# Tuning a minibinder against a PucR family regulator

The target was a PucR family transcriptional regulator from Streptomyces.

Target sequence: MKTQPIPQLGPATALVQLLTEHPELPATEWSMSSVMPELRGFVYGAGMQALAEYAAVLGGTIRAAENTYVDQRQEVRAHRLSSVWRDVPVVITVSLPVAAEAVAA

Starting minibinder: EYIFDDIIIRVRKDEDGNYYLILERRGRRYRVRIDVEKVEEDPLYVNFEGVIFEVSVDYYDDRAYLSVYVFNRRGRVRYFAFRL

Backbone model:
Amino acid sequence: MKTQPIPQLGPATALVQLLTEHPELPATEWSMSSVMPELRGFVYGAGMQALAEYAAVLGGTIRAAENTYVDQRQEVRAHRLSSVWRDVPVVITVSLPVAAEAVAA
Amino acid sequence: EYIFDDIIIRVRKDEDGNYYLILERRGRRYRVRIDVEKVEEDPLYVNFEGVIFEVSVDYYDDRAYLSVYVFNRRGRVRYFAFRL
């Protein structure tokens, strides 16, 4: 065996395994670096429920970003799940309106 | 330098060792200093011209990289890494 793998081979393999084992997970926009063996996903239009579904499968830690930004005239905050799946770092991100956070508090 | 849609994306280091993210579209320019230690713990998010940029630090093979994730409301996602 043998050849030195490109950085994307590990993440691509992990993604196939994840989707094969858990086909019910929310649809996600996946991205893989040509430099770093890391799998990144952004679940557009989703809230914390989608992130919780990923956390239940992947484990890891969810952190809310300190800074906010404006999207579609709403102030939003990113929430990131940082995890490891089959030795590959996996990060899933959703953005949640800050107003929704304040109401829930 | 990298391009996402028609936005030019640059990361530059000045003579004092400070890192900057530079975004430019059709002559409109945004420049922000990147506090590497801060973004390592708490990523920076910037909206420039409707495109979201996430700046963080990642490590691979004992090397540090400034990671820039780029996404928009249409779900397009792109990832760039700059060795520190």

Every structure and outcome here came from computational prediction and scoring of the interface, with no experiment to confirm it.

## Trial 1

The binder mutations p.Ser56Gln + p.Asp58Glu were predicted to be harmless, and the starting design remained the current lead. Within one binder strand, the longer Gln56 gained a hydrogen bond to target Arg80. Glu58 kept the salt bridge to target Arg40, but still sat near the like charge of target Glu38 and lost contact with target Met36.

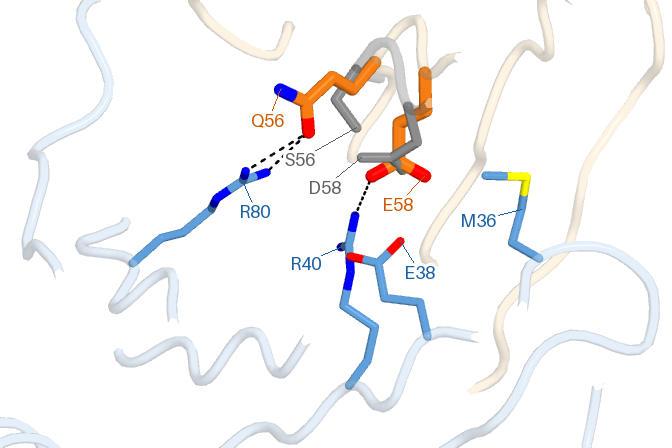
The p.Ser56Gln + p.Asp58Glu site, with old side chains in gray, new ones in orange, and target Met36, Glu38, Arg40 and Arg80 in blue. Only one of the repeated predictions is pictured each time, with dashes for its possible hydrogen bonds; a bond that most other predictions lack is treated as absent in the text.

## Trial 2

By the score, p.Asp42Tyr + p.Tyr69Glu was inferior to the current lead. Binder Asp42 had hydrogen-bonded from its loop to the backbone of target Glu66, while binder Tyr69 had rested against target Arg40. The variant could not be placed reliably, so its contacts offered no explanation.

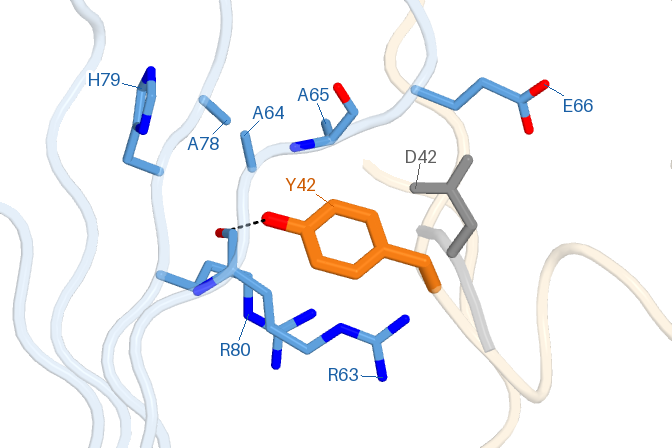
The p.Asp42Tyr mutation near target Ala65, Glu66 and Arg80.

## Trial 3

With p.Tyr79Phe + p.Ala81Met, the score hardly moved, and neither mutation was kept. On the binder's last strand, Phe79 retained target Met36 but lost target Ser33, while Met81 reached target Met36 as well as Val35. These small changes may have offset each other.

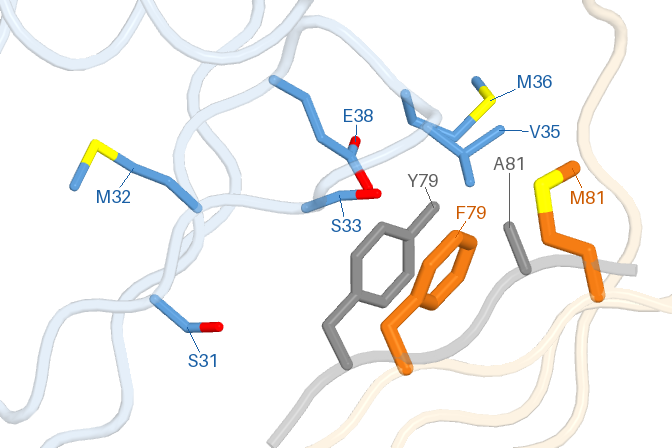
The p.Tyr79Phe + p.Ala81Met pair beside target Ser33, Val35 and Met36.

## Trial 4

The pair p.Tyr45Ile + p.Tyr69Asp was predicted to be harmful. Binder Tyr45 had lain against target Ala65, Tyr69 and Ala78, and no dependable arrangement emerged for the variant. As in trial 2, an acid replaced the ring at binder position 69, a possible shared cause that neither trial isolated.

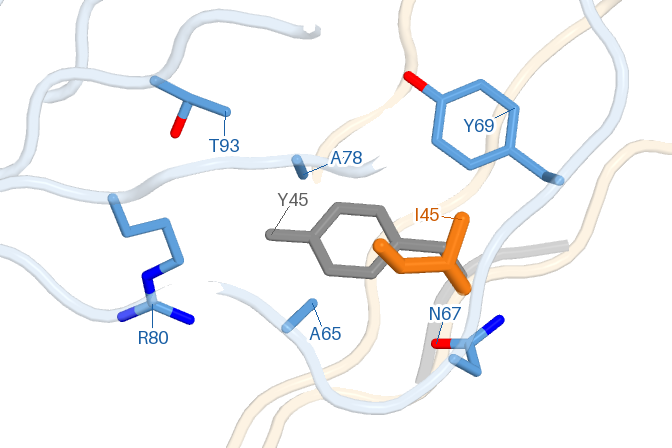
The p.Tyr45Ile mutation, overlaid on the earlier design's pose, near target Ala65, Tyr69 and Ala78.

## Trial 5

Combining p.Lys38Asn + p.Tyr45Gln gave a design inferior by the score. It removed both the binder helix charge that had paired with target Glu66 and the ring at binder position 45. The modelled complex was too uncertain to show which loss mattered.

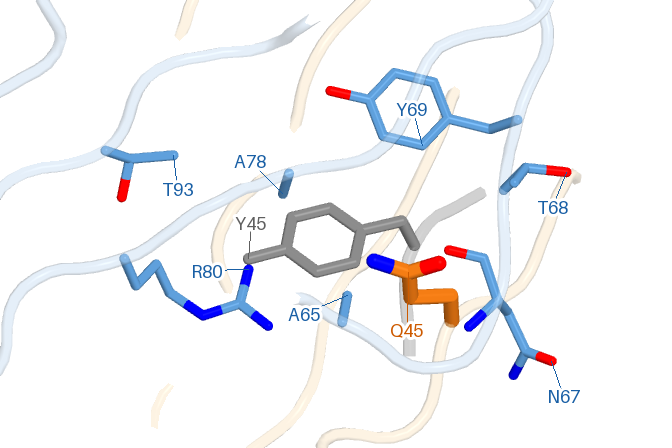
The p.Tyr45Gln mutation among target Ala65, Asn67, Tyr69 and Ala78.

## Trial 6

The prediction for p.Leu44Gln + p.Val77Ile was neutral, leaving the current lead in place. Binder residue 44 only grazed target Asn67 in either form. Binder Ile77 added contacts with target Glu29 and Phe42, so a slightly larger aliphatic group seemed to fit, without evident benefit.

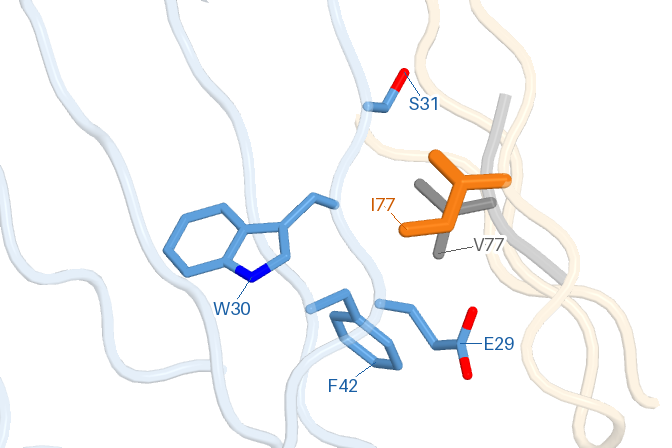
The p.Val77Ile mutation with target Glu29, Trp30, Ser31 and Phe42.

## Trial 7

The variant p.Tyr45Phe + p.Glu54Arg was far inferior by the score. Binder Glu54 had formed salt bridges with target Arg40 and Arg80, so a positive charge there probably met repulsion. That remained an inference, because binder residue 45 also lost its hydroxyl and the variant's placement was unreliable.

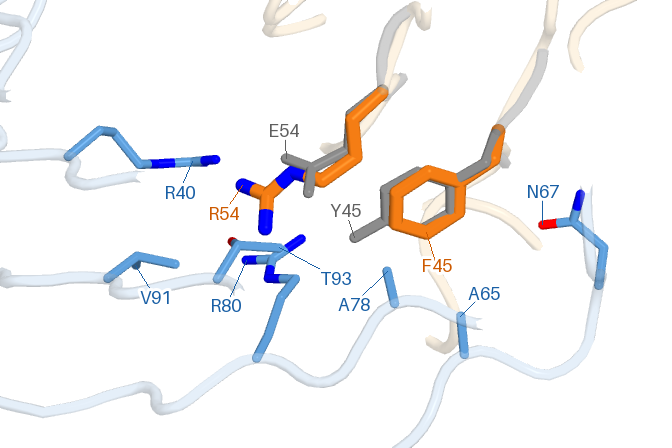
The p.Tyr45Phe + p.Glu54Arg pair, overlaid on the earlier design's pose, with target Arg40, Asn67 and Arg80.

## Trial 8

Together, p.Lys38Leu + p.Arg73Ala were predicted to be harmless, though they were not carried forward. The binder gave up salt bridges from Lys38 to target Glu66 and from Arg73 to target Asp71. Both looked dispensable, although a new backbone hydrogen bond from binder Ala73 to target Tyr44 may have compensated.

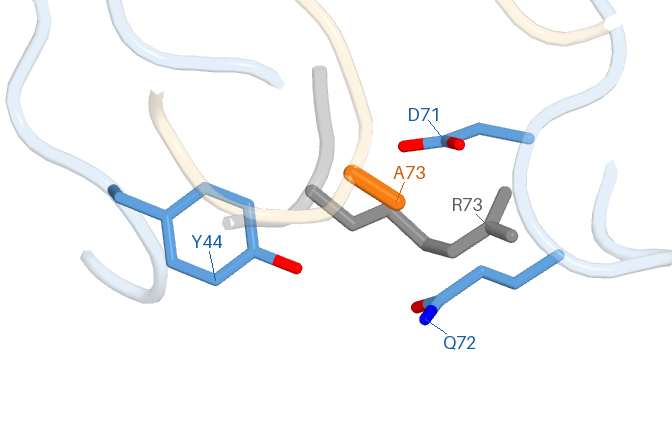
The p.Arg73Ala mutation near target Tyr44, Asp71 and Gln72.

## Trial 9

The design with p.Asp42Ser + p.Tyr69Phe was far superior by the score and became the current lead. Binder Ser42 kept the hydrogen bond to the backbone of target Glu66 without putting a negative charge beside that glutamate. Binder Phe69 lay across target Arg40, Gly41 and Phe42, where the tyrosine had engaged only Arg40. Binder Arg76 also gained a backbone hydrogen bond to target Tyr44.

Less repulsion and a better-seated ring were both plausible causes, but their contributions could not be separated.

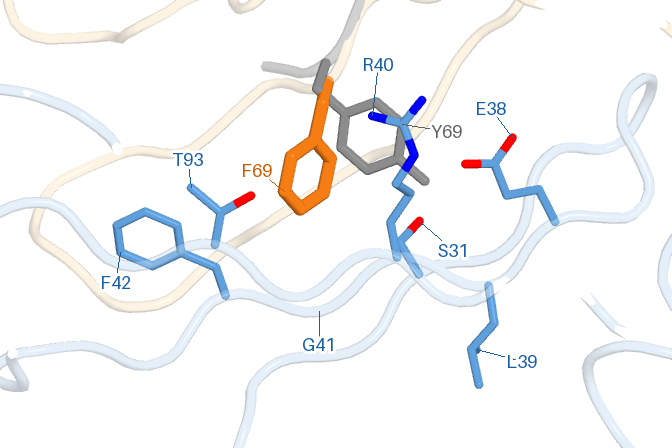
The p.Tyr69Phe mutation against target Arg40, Gly41 and Phe42.

## Trial 10

Adding p.Glu1Ser + p.Glu54Asp was predicted to be helpful, and this variant became the current lead. Binder residue 1 made no lasting target contact before or after. The shorter Asp54 kept the salt bridge to target Arg80 but released target Arg40, which hydrogen-bonded to binder Ser56. This rearrangement made position 54 the likelier contributor, though it was not tested alone.

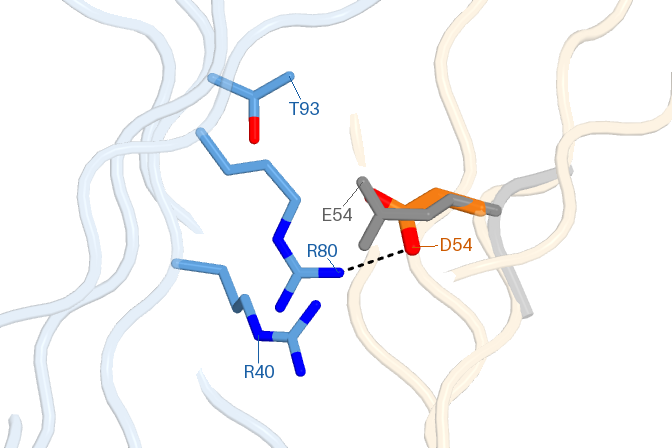
The p.Glu54Asp mutation with target Arg40, Arg80 and Thr93.

## Trial 11

The mutations p.Asn72Phe + p.Val77Tyr were predicted to be very harmful. Binder residue 72 lost its backbone hydrogen bond to target Tyr44, and binder Tyr77 traded target Trp30 and Tyr44 for Phe42. Binder Phe69 also lost target Arg40 and Gly41, suggesting that the added bulk disturbed neighbouring packing.

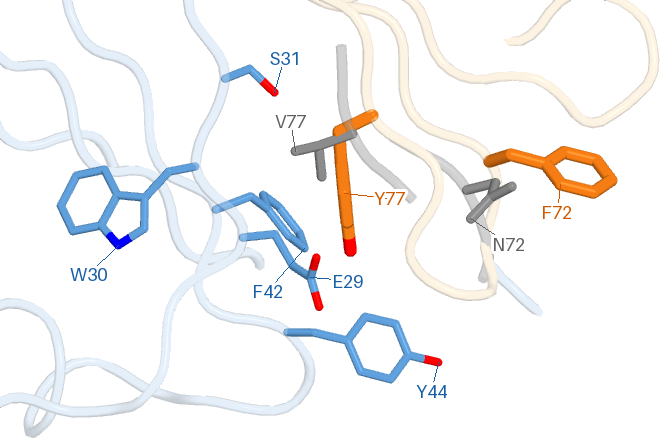
The p.Asn72Phe + p.Val77Tyr pair near target Glu29, Trp30, Phe42 and Tyr44.

## Trial 12

Against the current lead, p.Phe71Met + p.Asn72Leu was inferior by the score. Binder Met71 still touched target Phe42, but Leu72 only brushed target Tyr44, without the backbone hydrogen bond. Losing that bond, or exchanging a flat ring for a flexible chain, could have been responsible.

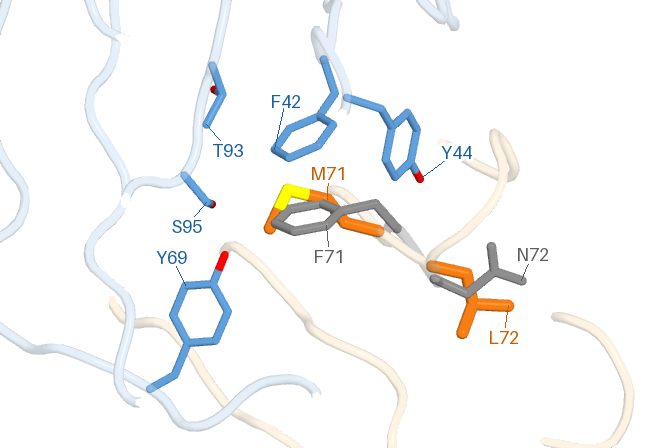
The p.Phe71Met + p.Asn72Leu pair beside target Phe42 and Tyr44.

## Trial 13

With p.Tyr2Thr + p.Gly75Met, the design was far inferior by the score. Binder residue 2 lost a glancing contact with target Ser34 and Val35. Binder Met75 settled against target Glu29 and Tyr44, while binder Val77 lost touch with that tyrosine. These contacts did not explain so large a drop, though either mutation might have strained the binder's own fold.

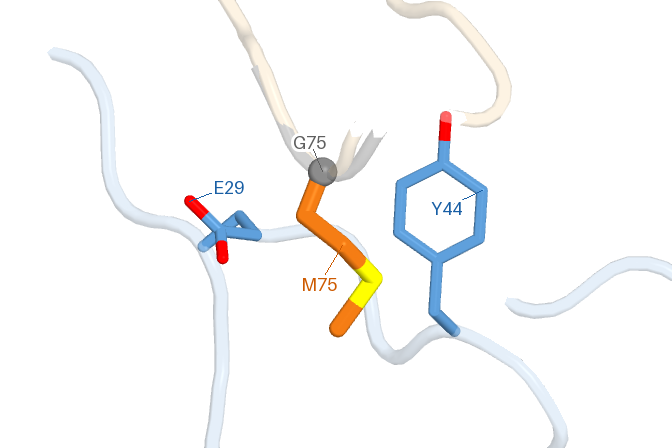
The p.Gly75Met mutation next to target Glu29 and Tyr44.

## Trial 14

The combination p.Val77His + p.Arg78Asp was predicted to be strongly harmful. Binder His77 hydrogen-bonded to target Ser31 but left target Trp30 and Tyr44, and Asp78 found no stable target partner. The flanking binder residues Arg76 and Tyr79 lost their backbone hydrogen bonds to target Tyr44 and Ser31, respectively, suggesting a poorly seated strand.

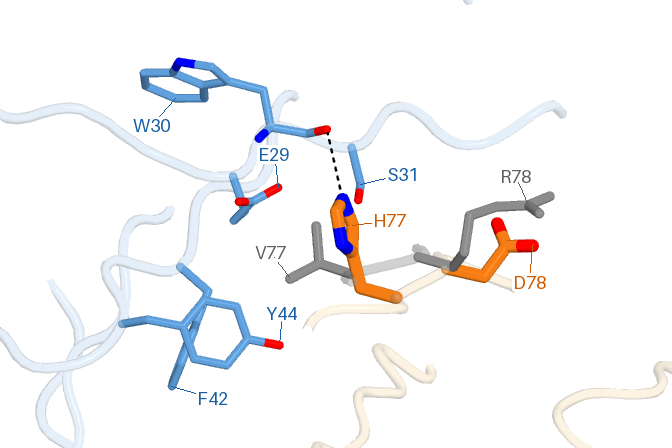
The p.Val77His + p.Arg78Asp pair with target Glu29, Trp30, Ser31 and Tyr44.

## Trial 15

For p.Asn47Tyr + p.Asp58Met, the result was inferior by the score. Binder residue 47 exchanged a hydrogen bond to the backbone of target Val70 for contact with target Tyr69. Binder Met58 touched target Met36 and Glu38 but could not form the salt bridge to target Arg40. The new packing apparently did not repay the lost polar interactions.

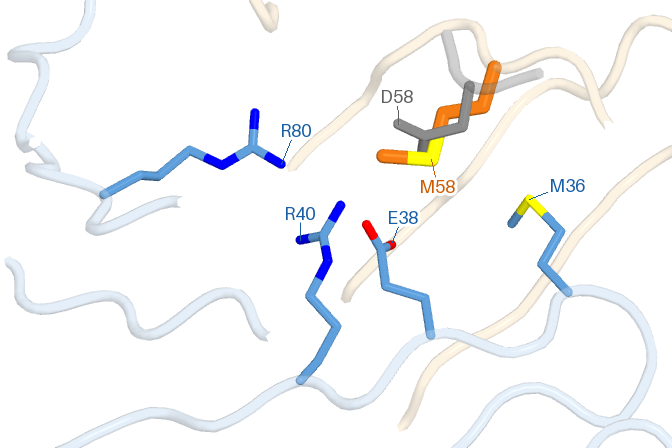
The p.Asp58Met mutation among target Met36, Glu38 and Arg40.

## Trial 16

The pair p.Tyr45Val + p.Asn72Asp was predicted to be harmless and was not adopted. Binder Val45 kept the backbone hydrogen bond to target Asn67 and contact with target Tyr69, so ring loss alone seemed a poor explanation for trials 4 and 5. Binder Asp72, shaped much like asparagine, preserved the backbone bond to target Tyr44. The salt bridge between binder Asp54 and target Arg80 disappeared without a net penalty.

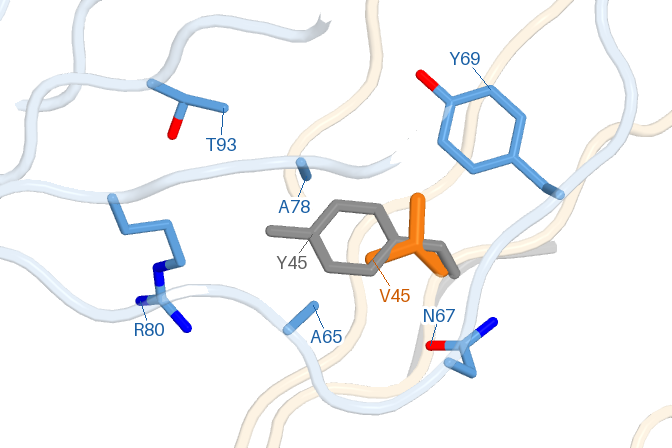
The p.Tyr45Val mutation near target Ala65, Asn67, Tyr69 and Ala78.

## The final design

The best design came from trial 10. It carried p.Glu1Ser + p.Asp42Ser + p.Glu54Asp + p.Tyr69Phe and was far superior to the start by the score, with a confidently predicted interface.

Final sequence: SYIFDDIIIRVRKDEDGNYYLILERRGRRYRVRIDVEKVEESPLYVNFEGVIFDVSVDYYDDRAYLSVFVFNRRGRVRYFAFRL

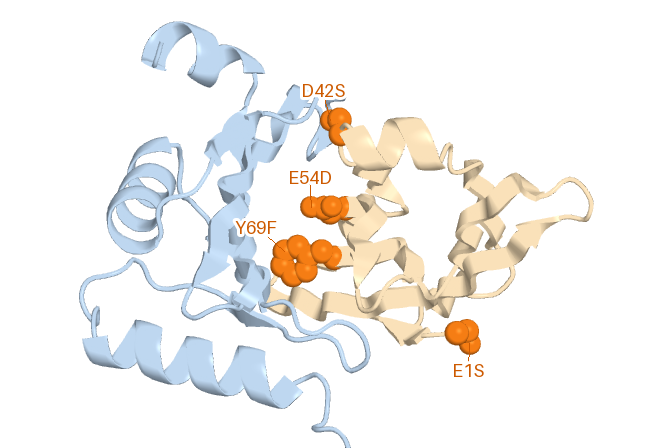
The whole final complex, with the target in pale blue, the binder in pale orange, and side chains that differ from the start as orange spheres.

## What this target wants from a binder

Because mutations came in pairs, preferences at single positions remained inferences. The predictions favored phenylalanines at binder positions 69 and 71, over the target strand from Arg40 to Phe42, and a small, neutral hydrogen-bonding residue at binder position 42, beside target Glu66. Facing target Arg80 and Arg40, they favored aspartate at binder position 54 and either acid at 58.

Elsewhere on the binder, they favored valine or isoleucine at 77, asparagine or aspartate at 72, and asparagine at 47, with backbone hydrogen bonds to target Ser31 and Tyr44 intact. Binder position 45 accepted tyrosine or valine, and the charges at 38 and 73 looked optional.

The binder changes to avoid, on these predictions, were an acid at 69, a positive charge at 54, large hydrophobic groups at 72, rings at 77 and, more tentatively, bulk at 75.